User: The target is a thioesterase domain-containing protein from Eggerthellaceae.
Target sequence: MAGKLNPAWVSGALELINDSPYLRALGIEVTELGEGYARGSLSVERVHLNAFGGMHGGMFASLIDNITYWAMYASLPEGMGATTLDVHGDYLRSCTVGDRVSYEGRVVKMGGTIILCECDVVDGRGRILAHGTSKILASKTIQPPEAMYANLRPGYVLPPKFLDA
Starting binder sequence: GNDDYFSFDELDDIIESLLEVFERNGYDDDEEFLGKILADLASDFYDVTPDEFADAVEEYIDDPELLAALKEVIYSAS

Predicted starting complex, target first:
Amino acid sequence: MAGKLNPAWVSGALELINDSPYLRALGIEVTELGEGYARGSLSVERVHLNAFGGMHGGMFASLIDNITYWAMYASLPEGMGATTLDVHGDYLRSCTVGDRVSYEGRVVKMGGTIILCECDVVDGRGRILAHGTSKILASKTIQPPEAMYANLRPGYVLPPKFLDA
Amino acid sequence: GNDDYFSFDELDDIIESLLEVFERNGYDDDEEFLGKILADLASDFYDVTPDEFADAVEEYIDDPELLAALKEVIYSAS
Repeated sequence: MAGKLNPAWVSGALELINDSPYLRALGIEVTELGEGYARGSLSVERVHLNAFGGMHGGMFASLIDNITYWAMYASLPEGMGATTLDVHGDYLRSCTVGDRVSYEGRVVKMGGTIILCECDVVDGRGRILAHGTSKILASKTIQPPEAMYANLRPGYVLPPKFLDA
Repeated sequence: GNDDYFSFDELDDIIESLLEVFERNGYDDDEEFLGKILADLASDFYDVTPDEFADAVEEYIDDPELLAALKEVIYSAS
């Protein structure tokens, strides 16, 4: 069994994740990262809205896609990469500028090669705005997430993922 | 038989074995092909039969020797 998840690794990983161009452009924040889960928040701005003044369906899909990938990250074996195969979303309630939403991704089942995740997006009153799932393929032939982080900050080295047990 | 659906664990094992066939044959695009095959099957992921999986593989793989090896994995698990 692996040791305890290293808080220094978690802090460094979150910094790199939140530095990515897509998340920065949309204001998507990942706030917590743990084994089998990740959480984030978003302050809704005009850029997130569809033509009718509610949150764009593509924005819900972006939240689901993003958080479900990171939900499995701490549990992903060393040297494994992962890629999202699909994202499915049910858009249940809209929101608009001034709202703050939170979202949680969770691993439903993690195989050696396929991973099923789910996500809830909720508003500040706990009402479900969207529910989604993703299927992820894990493989040693896919570049691991740590290699992508080196591209964002060349020379950056994360501390060990796990502390000694 | 071949009309029985795969469980999650069976699909997971099959995918692992397919990746090993690709690796043994030095095939550099294994994750691209599997990603496309799995994406094609994604809406019916838990309702995939061996014949449906084999058909999806045939769409992307022309090499008859490789195709035969991949099909052997798919049908051996069923």
Every structure and outcome here comes from computational prediction, with no experimental check.

In the first round, what does the binder substitution L34→M do to the strength of the complex?

Advisor: It is predicted to strengthen it. L34, in the binder's second helix, only grazes the target's L137, whereas methionine settles against it, probably helped by its longer, flexible side chain. Binder E31 and S43 also gain hydrogen bonds to target I142 and K135. M34 joins the parent sequence.

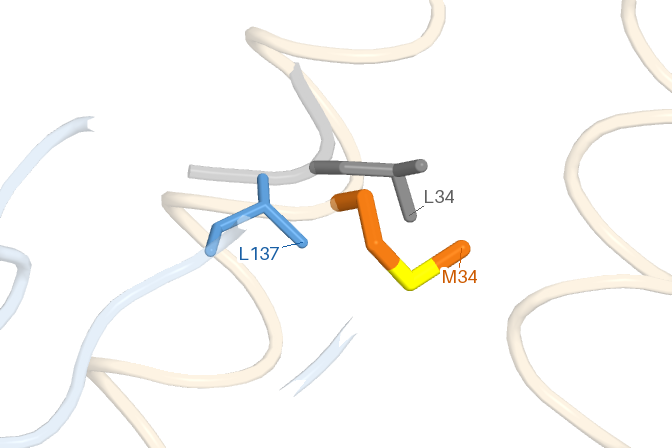
L34→M beside target L137, with the old side chain in gray, the new one in orange and target residues in blue. Throughout, dashed lines are the polar contacts of just the one model drawn; some don't hold up in repeat predictions, and the text doesn't count them.

User: If D12→T and F45→Y were adopted together, would they be worth keeping?

Advisor: No, predicted binding declines sharply. In the parent, D12 in the first helix hydrogen-bonds to the target backbone at G112, T113 and I114, while F45, in a loop, rests against target I114 and K135. The variant cannot be placed reliably on the target. Losing a carboxylate suited to backbone NH groups is a plausible cause, but the tyrosine could also contribute.

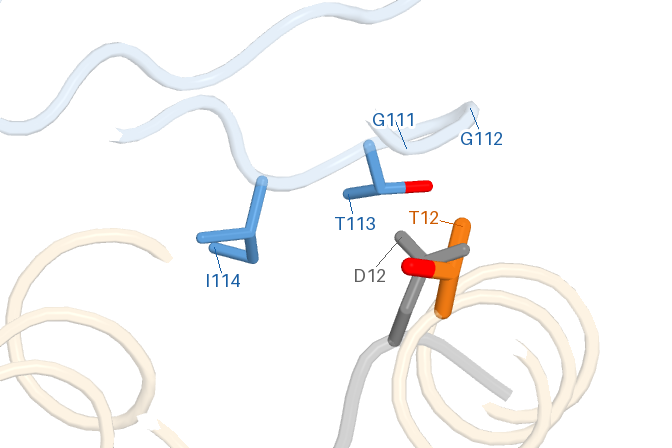
D12→T with target G111, G112, T113 and I114.

User: Does the variant with D30→P, G35→A and Y46→D lose affinity?

Advisor: No, it gains predicted affinity. The contacts do not explain why: D30 and Y46 give up marginal contacts, A35 only brushes target L85 and L137 as glycine did, and binder D9 loses its salt bridge to target K109. Alanine or proline may steady the second helix, but their effects cannot be separated. All three carry forward.

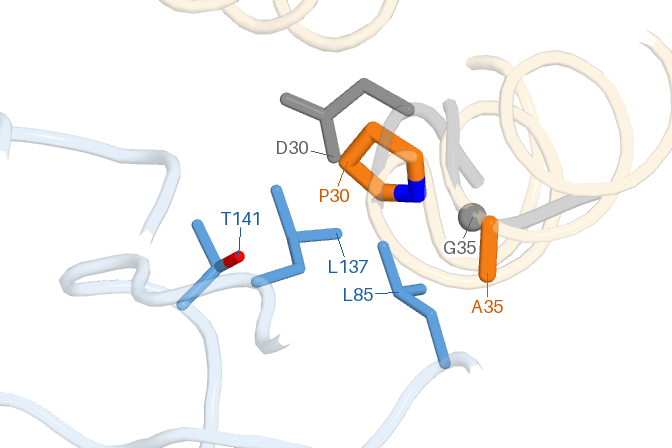
G35→A and D30→P with target L85, L137 and T141.

User: What's L19→F likely to do to binding?

Advisor: Likely enhance it, according to the prediction. L19, in the first helix, hardly reaches target T113 and S139. The larger ring lies against both and extends to target L137, which suggests it fills spare room. F19 enters the parent sequence.

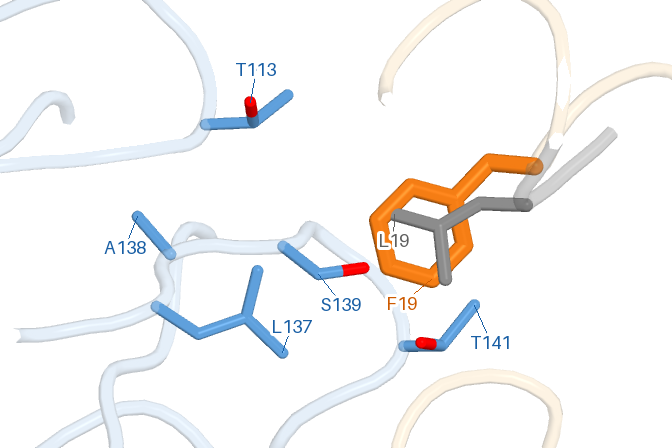
L19→F with target T113, L137, A138, S139 and T141.

User: Which direction does binding move with I15→V?

Advisor: Predicted binding stays about flat. I15, in the first helix, touches target T113 and I114. Valine, one carbon smaller, keeps only T113, a loss this parent appears to tolerate. I15 stays.

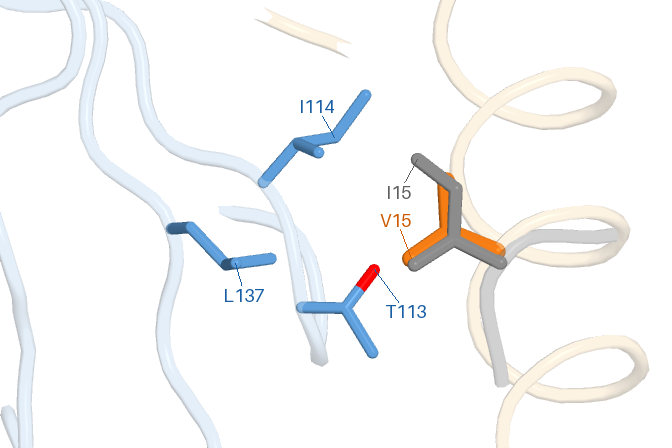
I15→V with target T113, I114 and L137.

User: What do A35→K and F45→M together do to the strength of the complex?

Advisor: They are predicted to weaken it. Lysine reaches target T83 and hydrogen-bonds to it, but methionine keeps only target K135, giving up the ring's contacts with L85 and I114. Binder L11 also leaves I114. Thinner hydrophobic packing may outweigh the new bond, though either substitution could be responsible. Neither is kept.

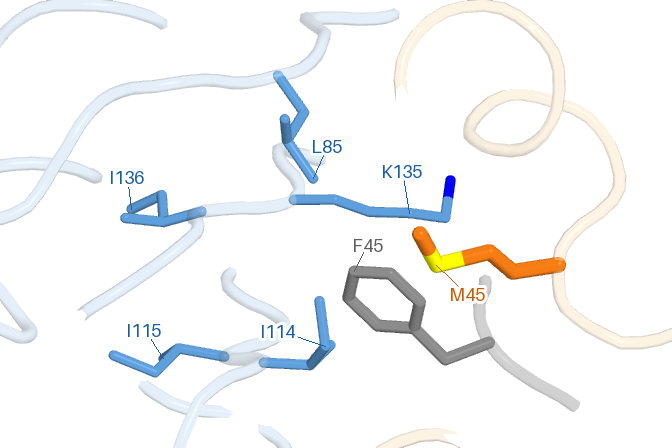
F45→M with target L85, I114, I115, K135 and I136.

User: If F8→V were adopted, would it be worth keeping?

Advisor: No, modelled binding falls steeply. F8, in the first helix, spreads across target K109, M110, G111 and I114, while valine reaches only K109. Binder L11 and D12 lose their packing against I114 too, so the ring seems to seat this whole stretch of helix.

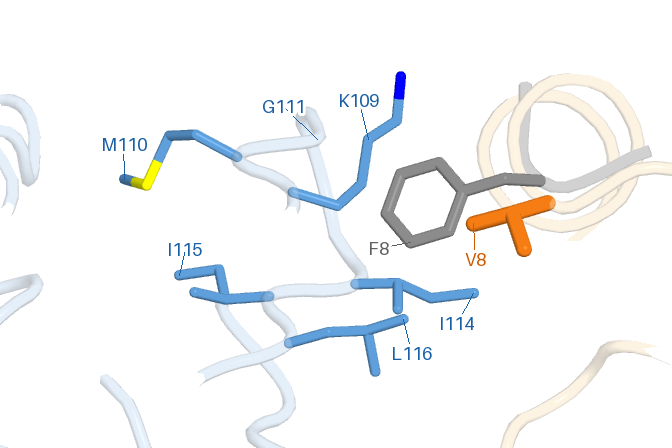
F8→V with target K109, M110, G111, I114, I115 and L116.

User: Does the L38→N variant lose affinity?

Advisor: Yes, predicted affinity is lost. L38, in the second helix, meets the target's L85, leucine against leucine. Asparagine keeps that contact and adds a hydrogen bond to target D86, but binder D12, E31 and S43 lose contacts. A polar amide is probably a poorer partner for L85, so L38 remains.

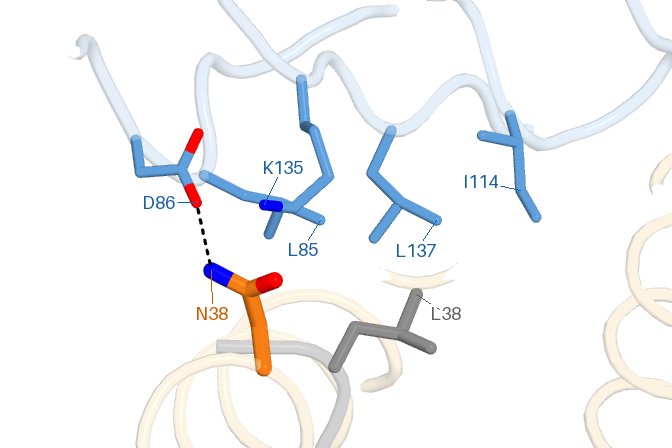
L38→N with target L85, D86, I114, K135 and L137.

User: What's M34→H likely to do to binding?

Advisor: Likely diminish it greatly, going by the prediction. Histidine sits against target T83 instead of L137. Binder L38 picks up L137, but E31 loses target T141 and F45 loses target L85. The rigid, polar ring apparently cannot fit where methionine does.

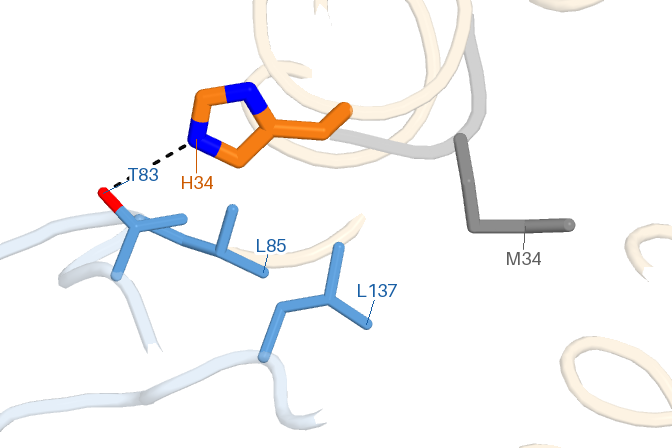
M34→H with target T83, L85 and L137.

User: Which direction does binding move with L11→M?

Advisor: Hardly anywhere in the prediction. L11, in the first helix, leans on target I114, which methionine only skims. Binder F8 and F45 gain target L116, while F45 loses L85, and these shifts may roughly cancel. The parent keeps L11.

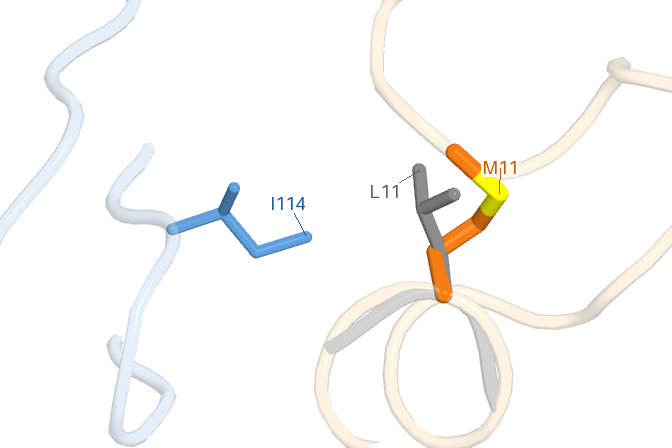
L11→M with target I114.

User: What do E31→G and A39→T together do to the strength of the complex?

Advisor: They are predicted to strengthen it. E31, in the second helix, lies against target T141 and I142 and hydrogen-bonds to T141. Glycine bonds to T141 through its backbone, perhaps allowing a closer approach. T39 lightly touches target L85, where alanine made no lasting contact. Binder I15 loses target I114, and S43 its bond to target K135. Neither substitution can be credited alone, and both join the parent sequence.

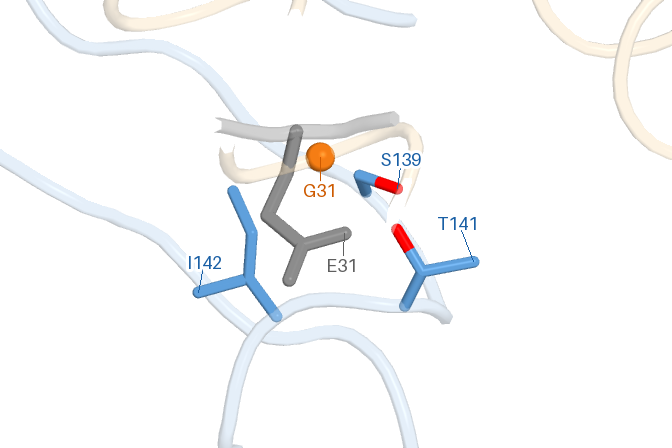
E31→G with target S139, T141 and I142.

User: If I15→V were adopted in this parent, would it be worth keeping?

Advisor: No, this time predicted binding declines. Both side chains touch target T113, and binder S43 even regains its bond to target K135, so the contacts offer no explanation. A substitution that is neutral in one parent can be costly in another.

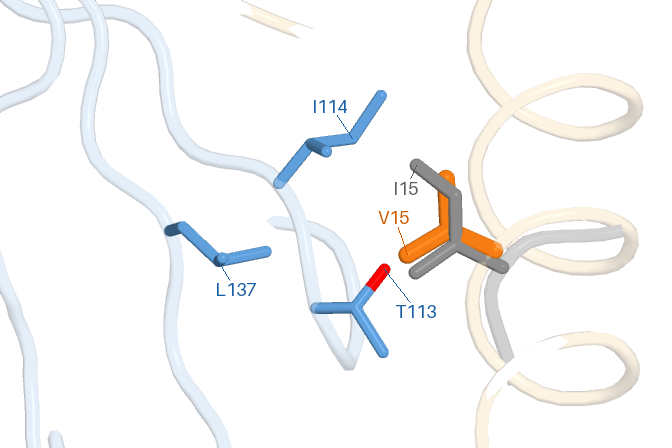
I15→V in the updated parent, with target T113, I114 and L137.

User: Does the variant with F8→M, A35→Q and D44→Q lose affinity?

Advisor: Yes, it loses a great deal of predicted affinity. M8 gives up target K109 and G111 and scarcely meets I114. Q35 hydrogen-bonds to target T83, but in the binder's loop, neutral Q44 forfeits the salt bridge from D44 to target K135. The damage at position 8 echoes F8→V, although the blame cannot be divided. All three are dropped.

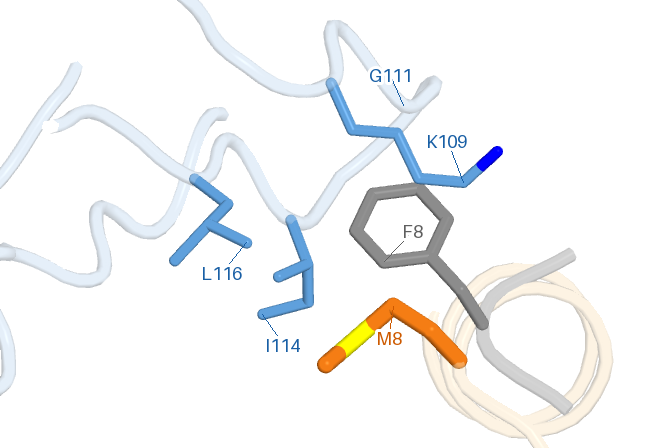
F8→M with target K109, G111, I114 and L116.

User: What's A35→L likely to do to binding?

Advisor: Likely diminish it severely, the prediction says. Alanine sits lightly by target T83, L85 and L137. Leucine presses against T83, while binder L11, F19 and M34 lose target I114, T113 and L137 respectively. Extra bulk probably pushes the binder out of position, which also fits the lysine and glutamine variants.

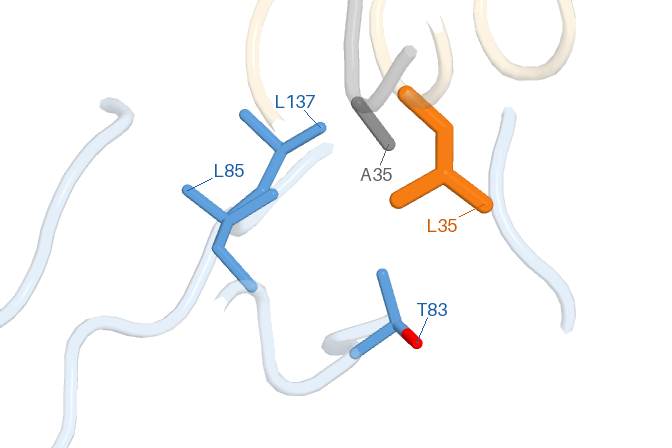
A35→L with target T83, L85 and L137.

User: Which direction does binding move with I15→S?

Advisor: Far downward in the prediction. Serine still touches target T113, but binder D12 loses a hydrogen bond to that residue and M34 comes away from target L137. Isoleucine's hydrophobic bulk may support the contacts around it.

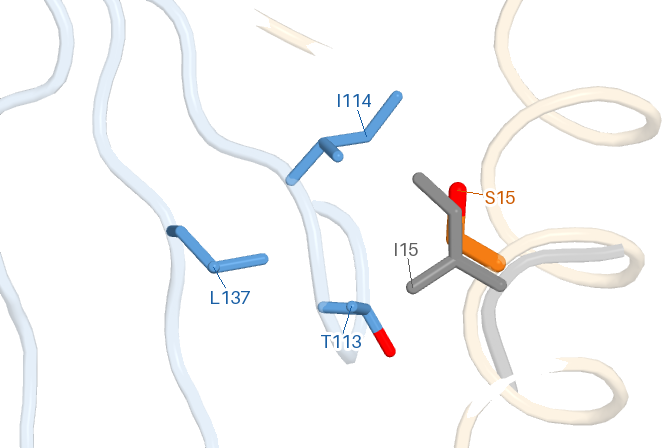
I15→S with target T113, I114 and L137.

User: What does F19→L do to the strength of the complex?

Advisor: Nothing notable is predicted. Leucine loses target L137 and only grazes T113 and S139, yet the gain seen earlier with phenylalanine is not undone. The contacts do not account for this, and the ring's benefit may depend on the surrounding sequence. F19 stays.

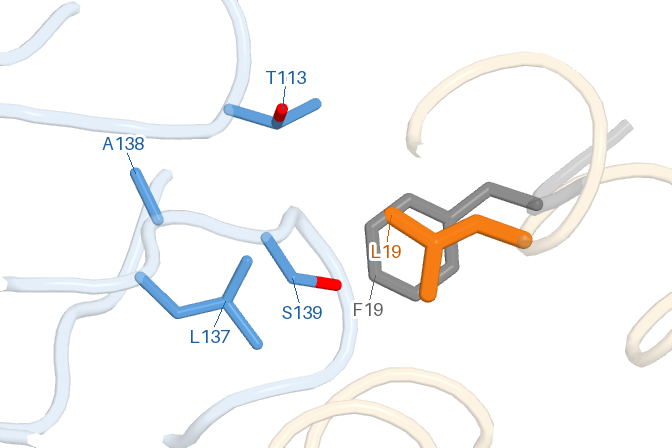
F19→L with target T113, L137, A138 and S139.

User: If I15→N were adopted, would it be worth keeping?

Advisor: No, computed binding drops heavily. Asparagine adds a hydrogen bond to target T113, but binder L11 and D12 lose packing against target I114, and M34 loses L137. As with serine, a polar side chain here seems to unsettle the wider interface.

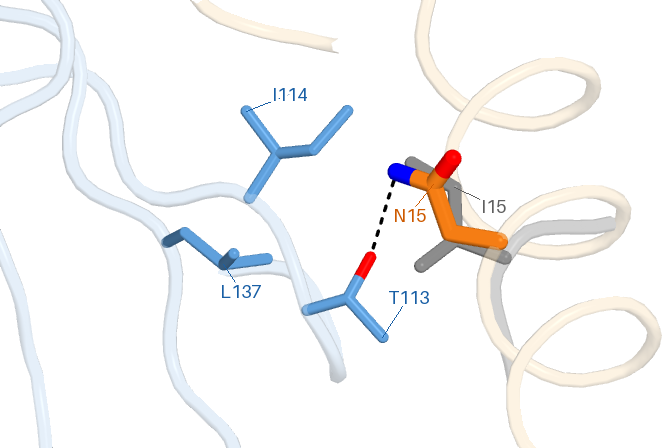
I15→N with target T113, I114 and L137.

User: Does the variant with E23→D and F45→L lose affinity?

Advisor: Yes, the predicted loss is large. E23, in the first helix, forms a salt bridge with target K140 that the shorter aspartate does not maintain. L45 keeps target K135 but loses L85 and I114, as methionine did. Either could drive the decline, and the parent is unchanged.

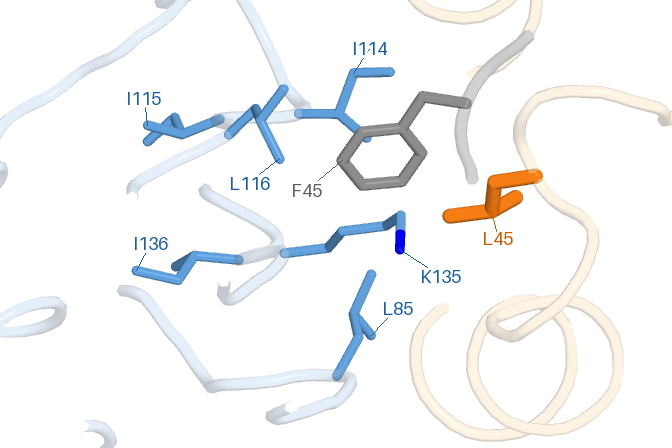
F45→L with target L85, I114, I115, L116, K135 and I136.

User: Which design comes out best overall?

Advisor: The parent carrying L19→F, D30→P, E31→G, L34→M, G35→A, A39→T and Y46→D. It is predicted to bind far better than the starting design, with a confidently modelled interface.
Final sequence: GNDDYFSFDELDDIIESLFEVFERNGYDDPGEFMAKILTDLASDFDDVTPDEFADAVEEYIDDPELLAALKEVIYSAS

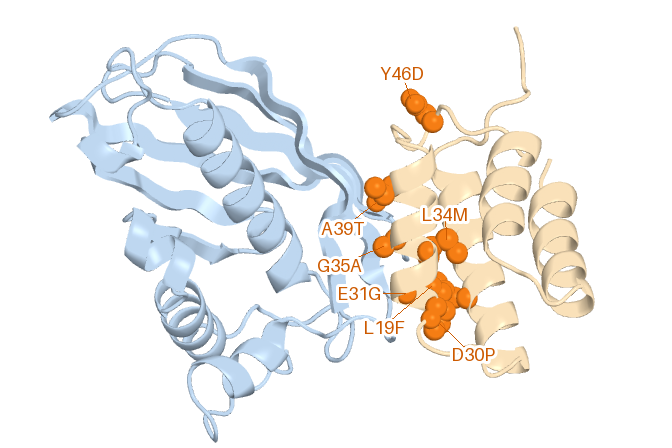
The final complex, with the target in pale blue, the binder in pale orange and side chains that differ from the start as orange spheres.

User: What does this target want from a binder?

Advisor: The predictions favor hydrophobic cover over the target's L85, I114 and L137, with polar contacts around it. In the binder's first helix, that means a large ring at position 8 against target K109, G111 and I114, and isoleucine at 15 beside target T113. Position 11 accepts leucine or methionine, and 19 takes phenylalanine or, in the later parent, leucine. In the second helix, they favor flexible M34 against target L137, nonpolar L38 against target L85 and a small residue at 35. P30 and G31 sit by target T141, though each arrives with other substitutions.

The best design also keeps D12 bonded to the target backbone from G112 to I114, F45 spanning target L85, I114 and K135, and salt bridges from D9, E23 and D44 to target K109, K140 and K135. Support for these is less direct, since none is changed alone.

The predictions disfavor a smaller side chain at binder position 8, bulk at 35, and polar residues at 15, 34 or 38. New hydrogen bonds to target T83, D86 or T113 come with weaker predicted binding in variants that also lose packing, so they look like a poor trade for hydrophobic fit.